# Antibody mutations at a mixed polar and hydrophobic site on peroxiredoxin

This site on an alphaproteobacterial peroxiredoxin puts charged loops beside hydrophobic side chains and exposed backbone. An antibody Fv has to cover the nonpolar surface without leaving buried polar groups unpartnered. All structures and effects on binding described here come from computational prediction, and none is a laboratory measurement.

Target: MSRPMPDTPAPALSLPLSGGGTWTLNDPKPEHFTMVVFYRGYHCPVCKSYLQALKAVLPKYRDAGFDVIAVSMDDAERAAKTVSEWDLDGLPVGYGLTRAQAEAWGLYLTQAIRDTESAVFSEPGLFWVRADGRLYMAAVANMPWARPDLEFLASKIPFVLQNGYPARGTVS

Starting Fv: VH: EVQLVESGGGLVQPGGSLRLSCAASGFTFSNYRMDWVRQAPGKGLEWVADVYPRRGTVIYNQRFKGRFTLSVDRSKNTLYLQMNSLRAEDTAVYYCARRASIPPYFDYWGQGTLVTVSS VL: DIQMTQSPSSLSASVGDRVTITCKASQDGYDTLAWYQQKPGKAPKLLIYSVSRLHTGVPSRFSGSGSGTDFTLTISSLQPEDFATYYCQQMKNKVITFGQGTKVEIK

The two are predicted to dock like this:
């Protein structure tokens, strides 16, 4: 299993959006970063709370030059339910992440243990990808509740931009 | 191909004003922070100011306290430097440069335009 | 503001020599240091960014190293076209600063 390394090209990513159309990473390029938030799917109540927090903080990230998307292995129907039932209008939600794509991003995969879960789904991941396509930050977890605090991450954006703070973790 | 072309330099008396232009082409202008950097004859490089064209945010070197104004016209992909109350020590070649955001470095420079402040 | 001090201010060397230029920062700039080459009458050209990353098209005889406040540009085998002035640069708290320059003269 490989993991995407900081300060190297991020894996390609293109997938359908809930509500229509196709989303492609860094097309168009963001001002500074694309934040890709991988979540477990419609079955996950902890993901509901996290994506609602993401929507609430979304204007702060956008004002700081971020494009933001939430992504799962869910099908179109489950993604649509996620958007409507979790009140996520205005947050881009991508679906149909393949196993190969999840593995390229270094996400953990889980086999269902409950009737409400998809047969196979990805565990959490949060990435910042620079406008030039290079990976800046990676946070990958195997547990539903082990995710970065979105407000705290947002508070670091001025420091990063004002100092050009480099991606860390670059030793291979 | 990326090109930056400065113009507007010339001879001006102390206390005078001059407006420099930098025409940019070959890249998406709104995606890059743009800078003015100057070099007095026989001296080193000195950062003057920068702007992020999409937001219009300008940051100045404090040495130029209100004498210089950097502006941008996104429709013309052009960067401007308005210089007022010019002094002899402002005599320099003024370069326009494109800056990468993270990490910050200047990957493209114009050939510069000479400003001479002399009585 | 971060102050950048280069050493030496000038040097003379022969073709084939190993040349080392240092840049010292008054405070940590998070290793965002870049190096530029400037020939007489010309605009600066980027050589190295992020301390050690070669810009596209820069010959492999150029290398950068260092961390924290102490940085080095090395030319492993000096060539006639390397006659130039070299500048280091960092940004901190939105402020860009350059070193005062190092002039390299070919004997």
């Amino acid at each position: 299993m490989s993991r995407p390394m900081p300060d190297t090209p991020a894996p390609a990513l293109s997938l359908p959006l809930s509500g229509g159309g196709t989303w492609t990473l860094n097309d168009p390029k963001p001002e500074h970063f694309t934040m890709v938030v991988f979540y477990r799917g419609y079955h996950c109540p902890v993901c509901k709370s996290y994506l609602q927090a993401l929507k609430a903080v979304l204007p702060k990230y956008r004002d700081a030059g971020f494009d933001v998307i939430a992504v799962s292995m869910d099908d179109a129907e489950r993604a649509a339910k996620t958007v409507s039932e979790w009140d996520l209008d205005g947050l881009p939600v991508g679906y149909g992440l393949t196993r190969a794509q999840a593995e390229a991003w270094g996400l953990y995969l889980t086999q269902a243990i409950r009737d409400t879960e998809s047969a196979v789904f990805s565990e959490p991941g949060l990435f910042w990808v620079r406008a030039d396509g290079r990976l800046y930050m990676a946070a990958v977890a195997n547990m539903p509740w082990a995710r970065p605090d979105l407000e705290f991450l947002a508070s670091k954006i001025p420091f990063v931009l004002q100092n050009g703070y480099p991606a860390r973790g670059t030793v291979s | 191909e990326v090109q930056l072309v400065e113009s507007g330099g010339g001879l001006v008396q102390p206390g005078g004003s001059l407006r420099l232009s930098c025409a940019a082409s070959g890249f998406t202008f709104s995606n890059y922070r743009m800078d003015w950097v100057r070099q007095a004859p026989g001296k080193g490089l000195e950062w003057v100011a920068d702007v992020y064209p999409r937001r219009g945010t300008v940051i100045y070197n404090q040495r130029f306290k209100g004498r210089f104004t950097l502006s941008v016209d996104r429709s013309k992909n052009t960067l401007y430097l308005q210089m007022n109350s010019l002094r002899a020590e402002d005599t320099a070649v003024y370069y326009c440069a494109r800056r990468a955001s993270i990490p910050p470095y200047f990957d493209y420079w114009g050939q510069g335009t000479l400003v001479t402040v002399s009585s | 503001d971060i102050q950048m001090t280069q050493s030496p201010s000038s040097l003379s060397a022969s073709v084939g020599d190993r040349v080392t230029i240092t840049c010292k920062a008054s405070q940590d700039g998070y290793d965002t240091l870049a190096w530029y080459q400037q020939k007489p009458g010309k605009a600066p050209k980027l050589l190295i960014y992020s301390v050690s990353r070669l810009h596209t098209g820069v010959p492999s005889r150029f290398s950068g190293s260092g961390s924290g406040t102490d940085f080095t540009l090395t030319i492993s085998s000096l060539q006639p076209e390397d006659f130039a002035t070299y500048y280091c640069q960092q940004m901190k708290n939105k402020v860009i600063t350059f070193g005062q320059g190092t002039k390299v003269e070919i004997k």

Numbering runs sequentially along each chain. Each mutant is built on, and compared with, the best design so far, called the incumbent.

## Heavy R33→F

Heavy R33→F makes predicted binding stronger. The CDR-H1 arginine has no steady target contact, whereas phenylalanine rests against target H32. Heavy I102 also gains contact with target Y136 and V160. An aromatic ring plausibly suits the histidine better than a flexible cation does. The mutant becomes the incumbent.

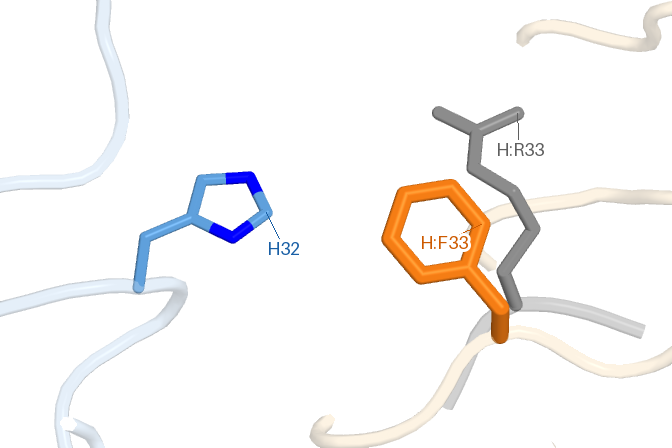
Heavy R33→F beside target H32, with the old side chain gray, the new one orange and target residues blue. Dashes in these pictures mark polar contacts in a single prediction; the text goes by what most predictions agree on, which may be fewer bonds.

## Heavy I102→V

With heavy I102→V, the Fv is predicted to bind worse. In CDR-H3, isoleucine sits against target F33, Y136, V160 and G164, and its backbone hydrogen-bonds to target R130. Valine keeps that packing and adds target L161, but the hydrogen bond disappears, which may explain the loss. Isoleucine stays.

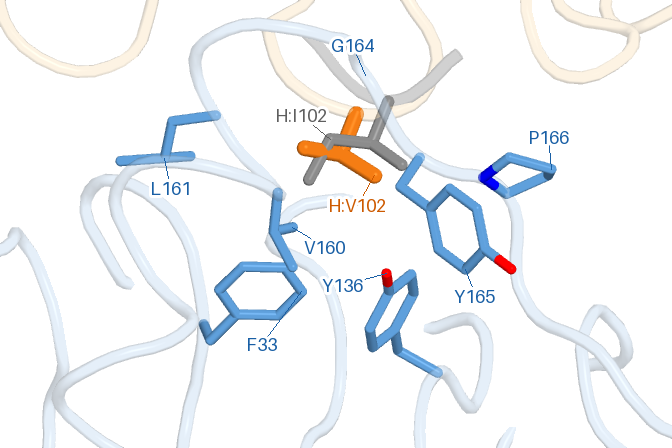
Heavy I102→V among target F33, Y136, V160, L161 and G164.

## Light R53→Q

Predicted binding after light R53→Q is about unchanged. The CDR-L2 arginine forms a salt bridge with target D7 but lies near the like charge of target R134. Glutamine engages neither, so attraction and repulsion may be dropping out together. The incumbent keeps arginine.

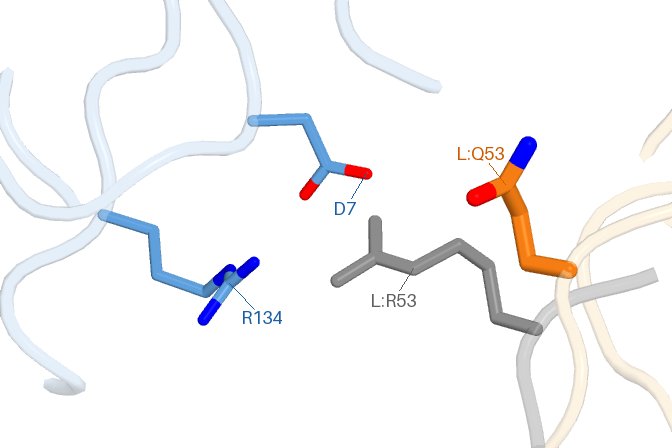
Light R53→Q near target D7 and R134.

## Light M91→R

Light M91→R gives a predicted affinity loss. The CDR-L3 methionine lies against target N163, while arginine only grazes target L161, Q162 and N163. Heavy I102 also loses target Y136 and V160. An unpaired charge seems a poor substitute for nonpolar packing here, and methionine stays.

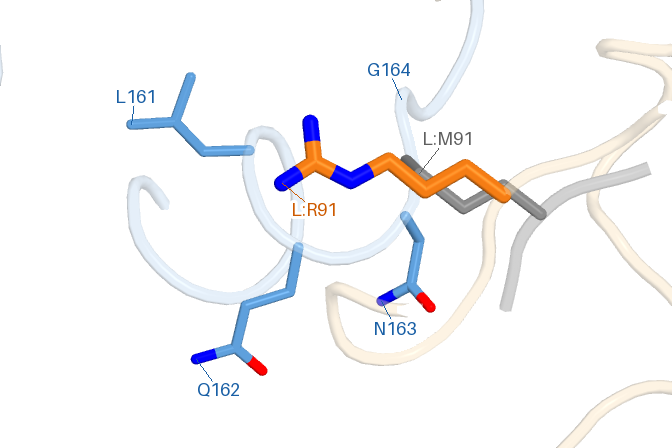
Light M91→R beside target L161 through G164.

## Heavy F33→S/light K94→M

Against the incumbent, the heavy F33→S/light K94→M mutant is predicted to bind far more weakly. It removes the ring on target H32 and replaces a CDR-L3 lysine that touches target Q162 and shares a backbone hydrogen bond with it. The model cannot place this mutant reliably, so there are no new contacts to read, and the two effects cannot be separated. Neither mutation is kept.

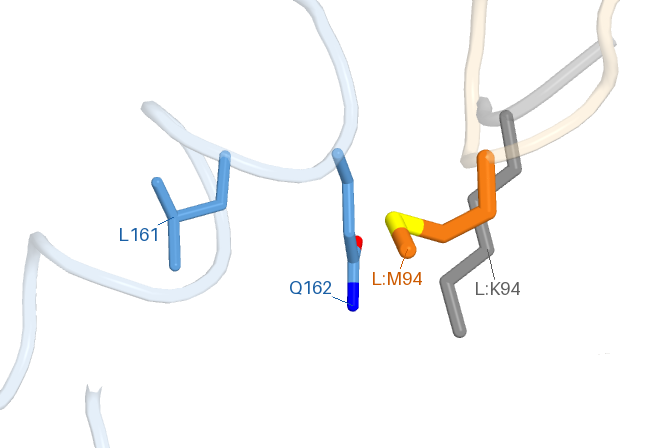
Light K94→M near target L161 and Q162.

## Light T32→N/K94→R

The light T32→N/K94→R mutant outperforms the incumbent in predicted binding. In CDR-L1, threonine only brushes target N163, G164 and P166, whereas the asparagine amide hydrogen-bonds to the backbone of target N163. Arginine preserves lysine's contacts with target Q162.

The heavy chain shifts too: Y52 gains a hydrogen bond to target H32, R54 replaces R55 in bridging target E31, F33 leaves target H32, and I102 loses its bond to target R130. The new amide bond is a plausible contributor, but neither mutation is tested alone. Both are carried forward.

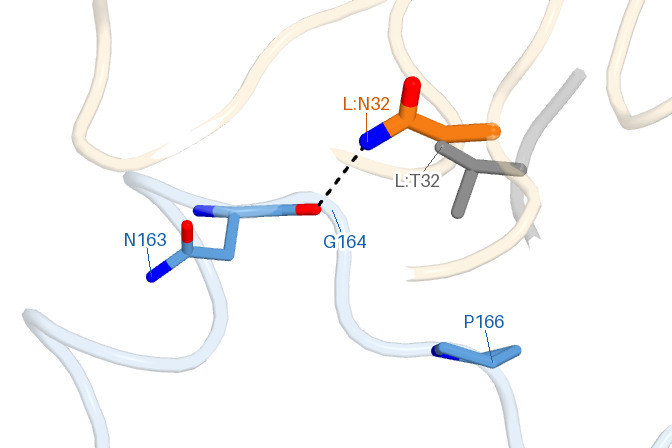
Light T32→N beside target N163, G164 and P166.

## Light Y30→R

Light Y30→R makes predicted binding much weaker. The CDR-L1 tyrosine lies against target F159, N163 and Y165, and with arginine no dependable complex emerges. A charged chain probably cannot replace a ring on this largely aromatic patch. Tyrosine stays.

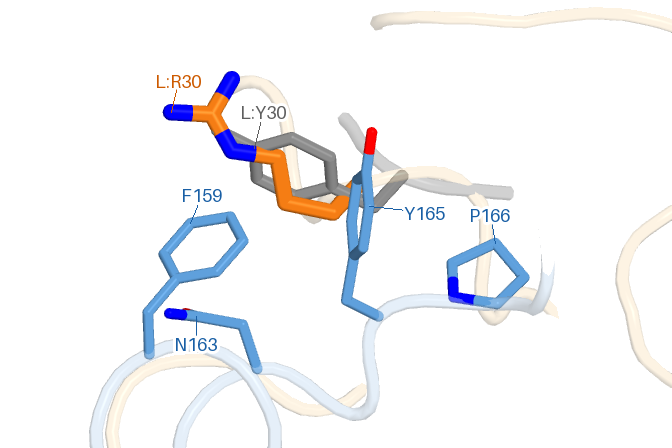
Light Y30→R near target F159, N163, Y165 and P166.

## Light N32→Y

Given light N32→Y, the Fv is expected to bind far worse. Tyrosine rests on target P166 but gives up the hydrogen bond to the target N163 backbone. Heavy R55 also loses its bond to the target D63 backbone. The position appears to suit a compact polar group better than a bulky ring, and asparagine stays.

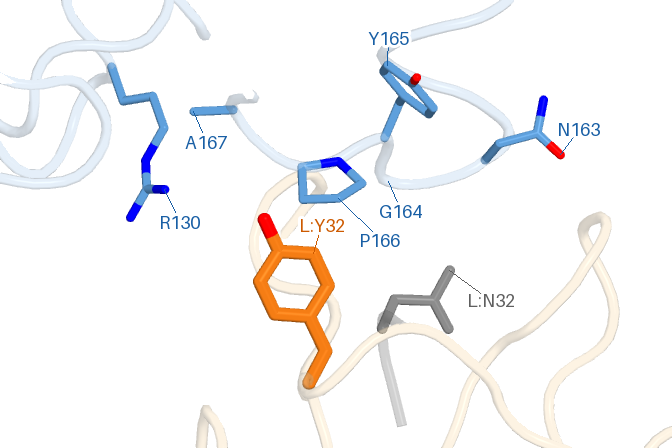
Light N32→Y beside target N163 through A167.

## Heavy I102→Y

Predicted binding after heavy I102→Y is greatly reduced. Tyrosine keeps isoleucine's contacts with target F33, Y136 and G164, trades target L161 for R130 and Y165, and hydrogen-bonds to the target Y165 backbone. These contacts do not explain the drop, though the ring may be too bulky for the pocket. The mutation is dropped.

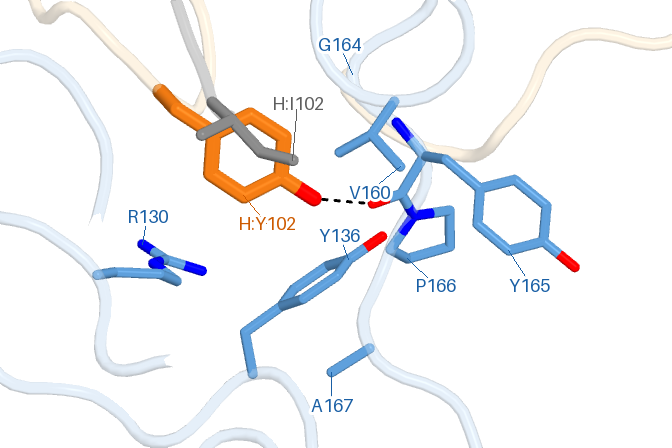
Heavy I102→Y among target R130, Y136, V160, G164 and Y165.

## Light Y30→I

Light Y30→I gives a large predicted affinity loss. Tyrosine's fit against target F159, N163 and Y165 gives way to a complex the model cannot settle on. Since arginine fares similarly, the patch probably needs something tyrosine offers beyond hydrophobicity, such as a broad, flat ring. Tyrosine stays.

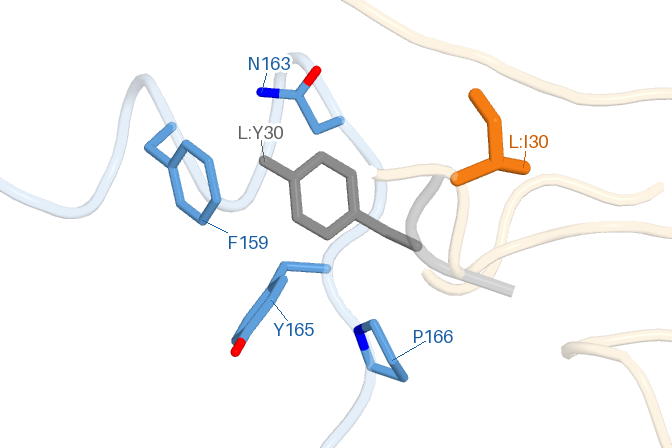
Light Y30→I near target F159, N163, Y165 and P166.

## Light R94→L

The light R94→L mutant and the incumbent are predicted to bind about equally. Leucine keeps both the packing on target Q162 and the backbone-to-backbone hydrogen bond, while heavy-chain contacts around target K29, E31 and H32 reshuffle. Positive charge therefore looks dispensable at this position. The incumbent retains arginine.

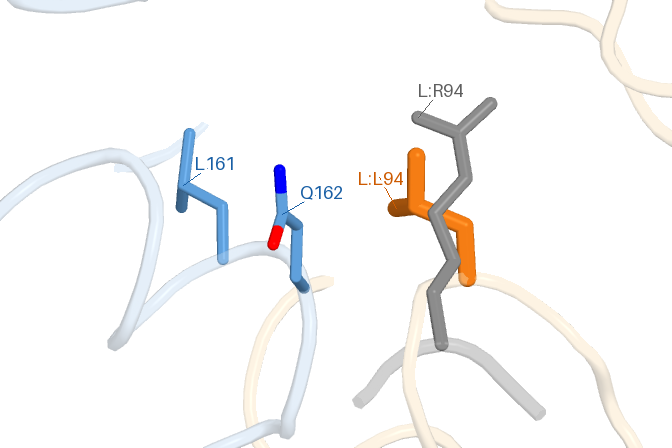
Light R94→L beside target L161 and Q162.

## Heavy A100→E

The heavy A100→E mutant far outperforms the incumbent in predicted binding. The CDR-H3 alanine has no steady contact, but glutamate forms a salt bridge with target K29 and lies against target D132. Heavy N31 and Y32 also close onto target K29, although heavy Y52 leaves target H32. Pairing the lysine probably anchors that target loop, outweighing any repulsion from the aspartate. This is the new incumbent.

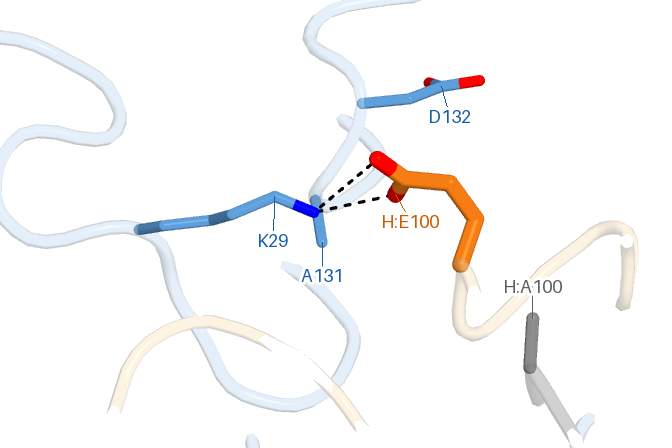
Heavy A100→E near target K29, A131 and D132.

## Heavy I102→V with E100 present

Heavy I102→V now makes predicted binding essentially no different. Both residues touch target L161 and G164, and valine trades packing on target R130 for target F33. This time valine keeps the backbone hydrogen bond to target R130, which may be why it is tolerated in this background. Isoleucine is retained.

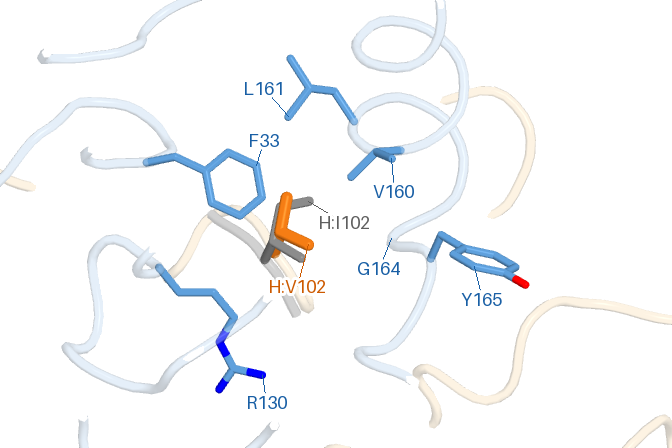
Heavy I102→V among target F33, R130, L161 and G164.

## Heavy E100→V/I102→M

With heavy E100→V/I102→M, the Fv is predicted to bind much worse. Valine makes no steady contact, so the salt bridge to target K29 goes, along with the packing of heavy N31 and Y32 on that lysine. Methionine spreads over target F33, Y136, V160, L161 and G164 but loses the hydrogen bond to target R130. Either mutation could contribute, and neither is kept.

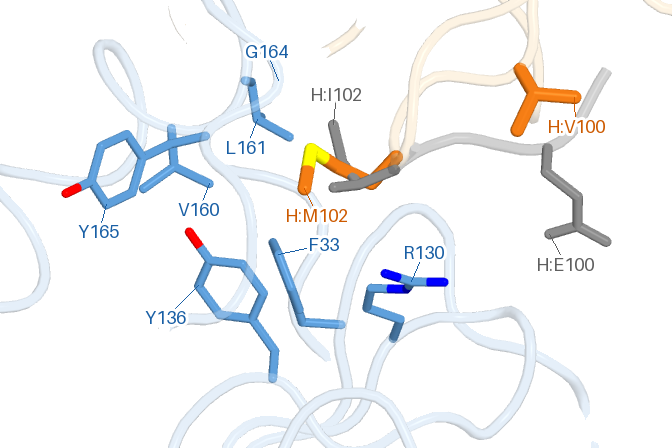
Heavy E100→V/I102→M, with target F33, R130, Y136, V160 and L161 among the residues drawn.

## Heavy S101→T/light R53→K

Predicted binding after heavy S101→T/light R53→K is reduced. In CDR-H3, threonine keeps serine's hydrogen bond and packing with target H32. Lysine keeps the salt bridge to target D7 and remains near target R134, but lacks the bond to the D7 backbone and the packing on R134 that arginine makes in this incumbent. Those losses may matter, though the added methyl on threonine cannot be ruled out. Both mutations are dropped.

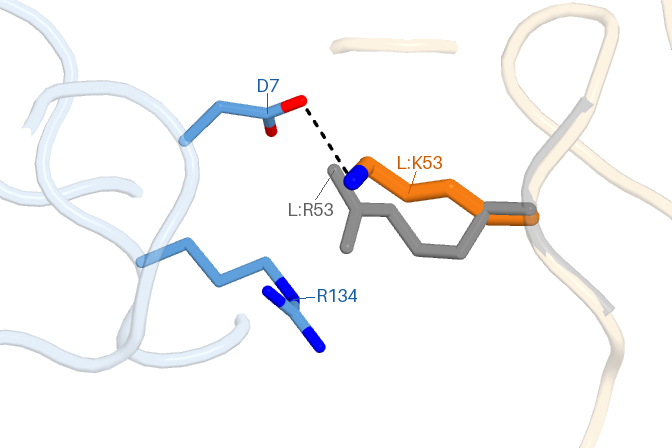
Light R53→K near target D7 and R134.

## Heavy R54→Y/light R53→S

Heavy R54→Y/light R53→S gives a predicted affinity loss. The CDR-H2 arginine hydrogen-bonds to the target K29 backbone, and the light-chain arginine engages target D7 and R134. Neither replacement makes a steady contact. Glutamine at light 53 is neutral in an earlier background, so the loss cannot simply be assigned to that position. The incumbent stands.

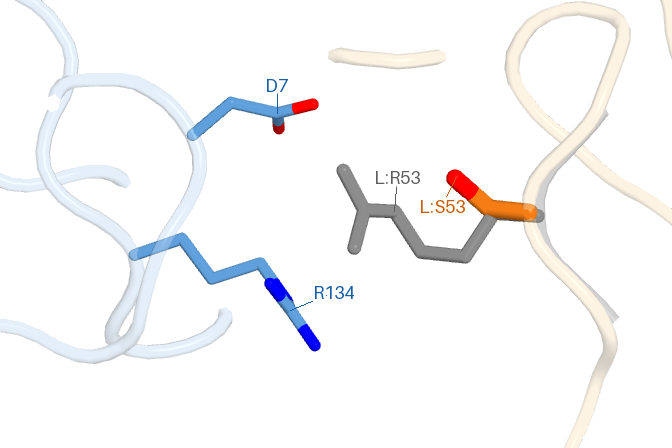
Light R53→S near target D7 and R134.

## The final design

The best design carries heavy R33→F/A100→E and light T32→N/K94→R. It is predicted to bind far better than the starting Fv, and its interface is modelled with confidence.

Final Fv: VH: EVQLVESGGGLVQPGGSLRLSCAASGFTFSNYFMDWVRQAPGKGLEWVADVYPRRGTVIYNQRFKGRFTLSVDRSKNTLYLQMNSLRAEDTAVYYCARRESIPPYFDYWGQGTLVTVSS VL: DIQMTQSPSSLSASVGDRVTITCKASQDGYDNLAWYQQKPGKAPKLLIYSVSRLHTGVPSRFSGSGSGTDFTLTISSLQPEDFATYYCQQMKNRVITFGQGTKVEIK

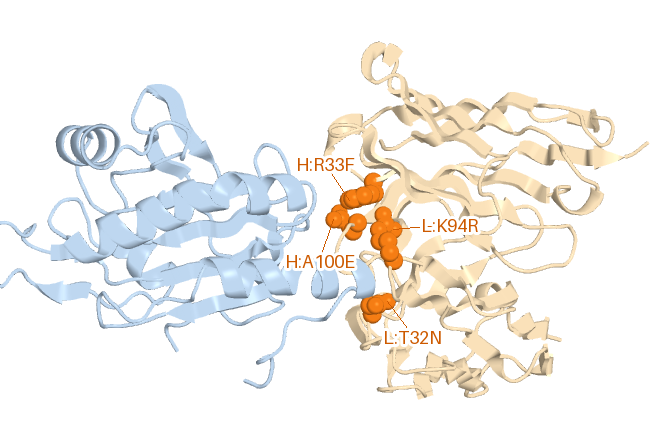
The final complex, with the target pale blue, the Fv pale orange and the side chains that differ from the start as orange spheres.

## What this target wants

On the heavy chain, the predictions favor an acid at 100 to pair with target K29, an aromatic ring at 33 beside target E31 and H32, and a branched aliphatic residue at 102 near target R130, L161 and G164. Isoleucine is the safer choice there, since valine matches it in only one background. Heavy Y52, R54, R55 and S101 supply further polar contacts to target K29, E31, H32 and D63, though none is tested alone.

On the light chain, they favor tyrosine at 30 against target F159 and Y165, a compact amide at 32 for the target N163 backbone, and methionine over arginine at 91. Light 94 hydrogen-bonds through its backbone and accepts either arginine or leucine. Arginine at light 53 pairs with target D7, but its benefit is uncertain.

The predictions argue against arginine or isoleucine at light 30, tyrosine at light 32 or heavy 102, and giving up the salt bridge to target K29. Extra contacts from a larger side chain do not by themselves signal better predicted binding.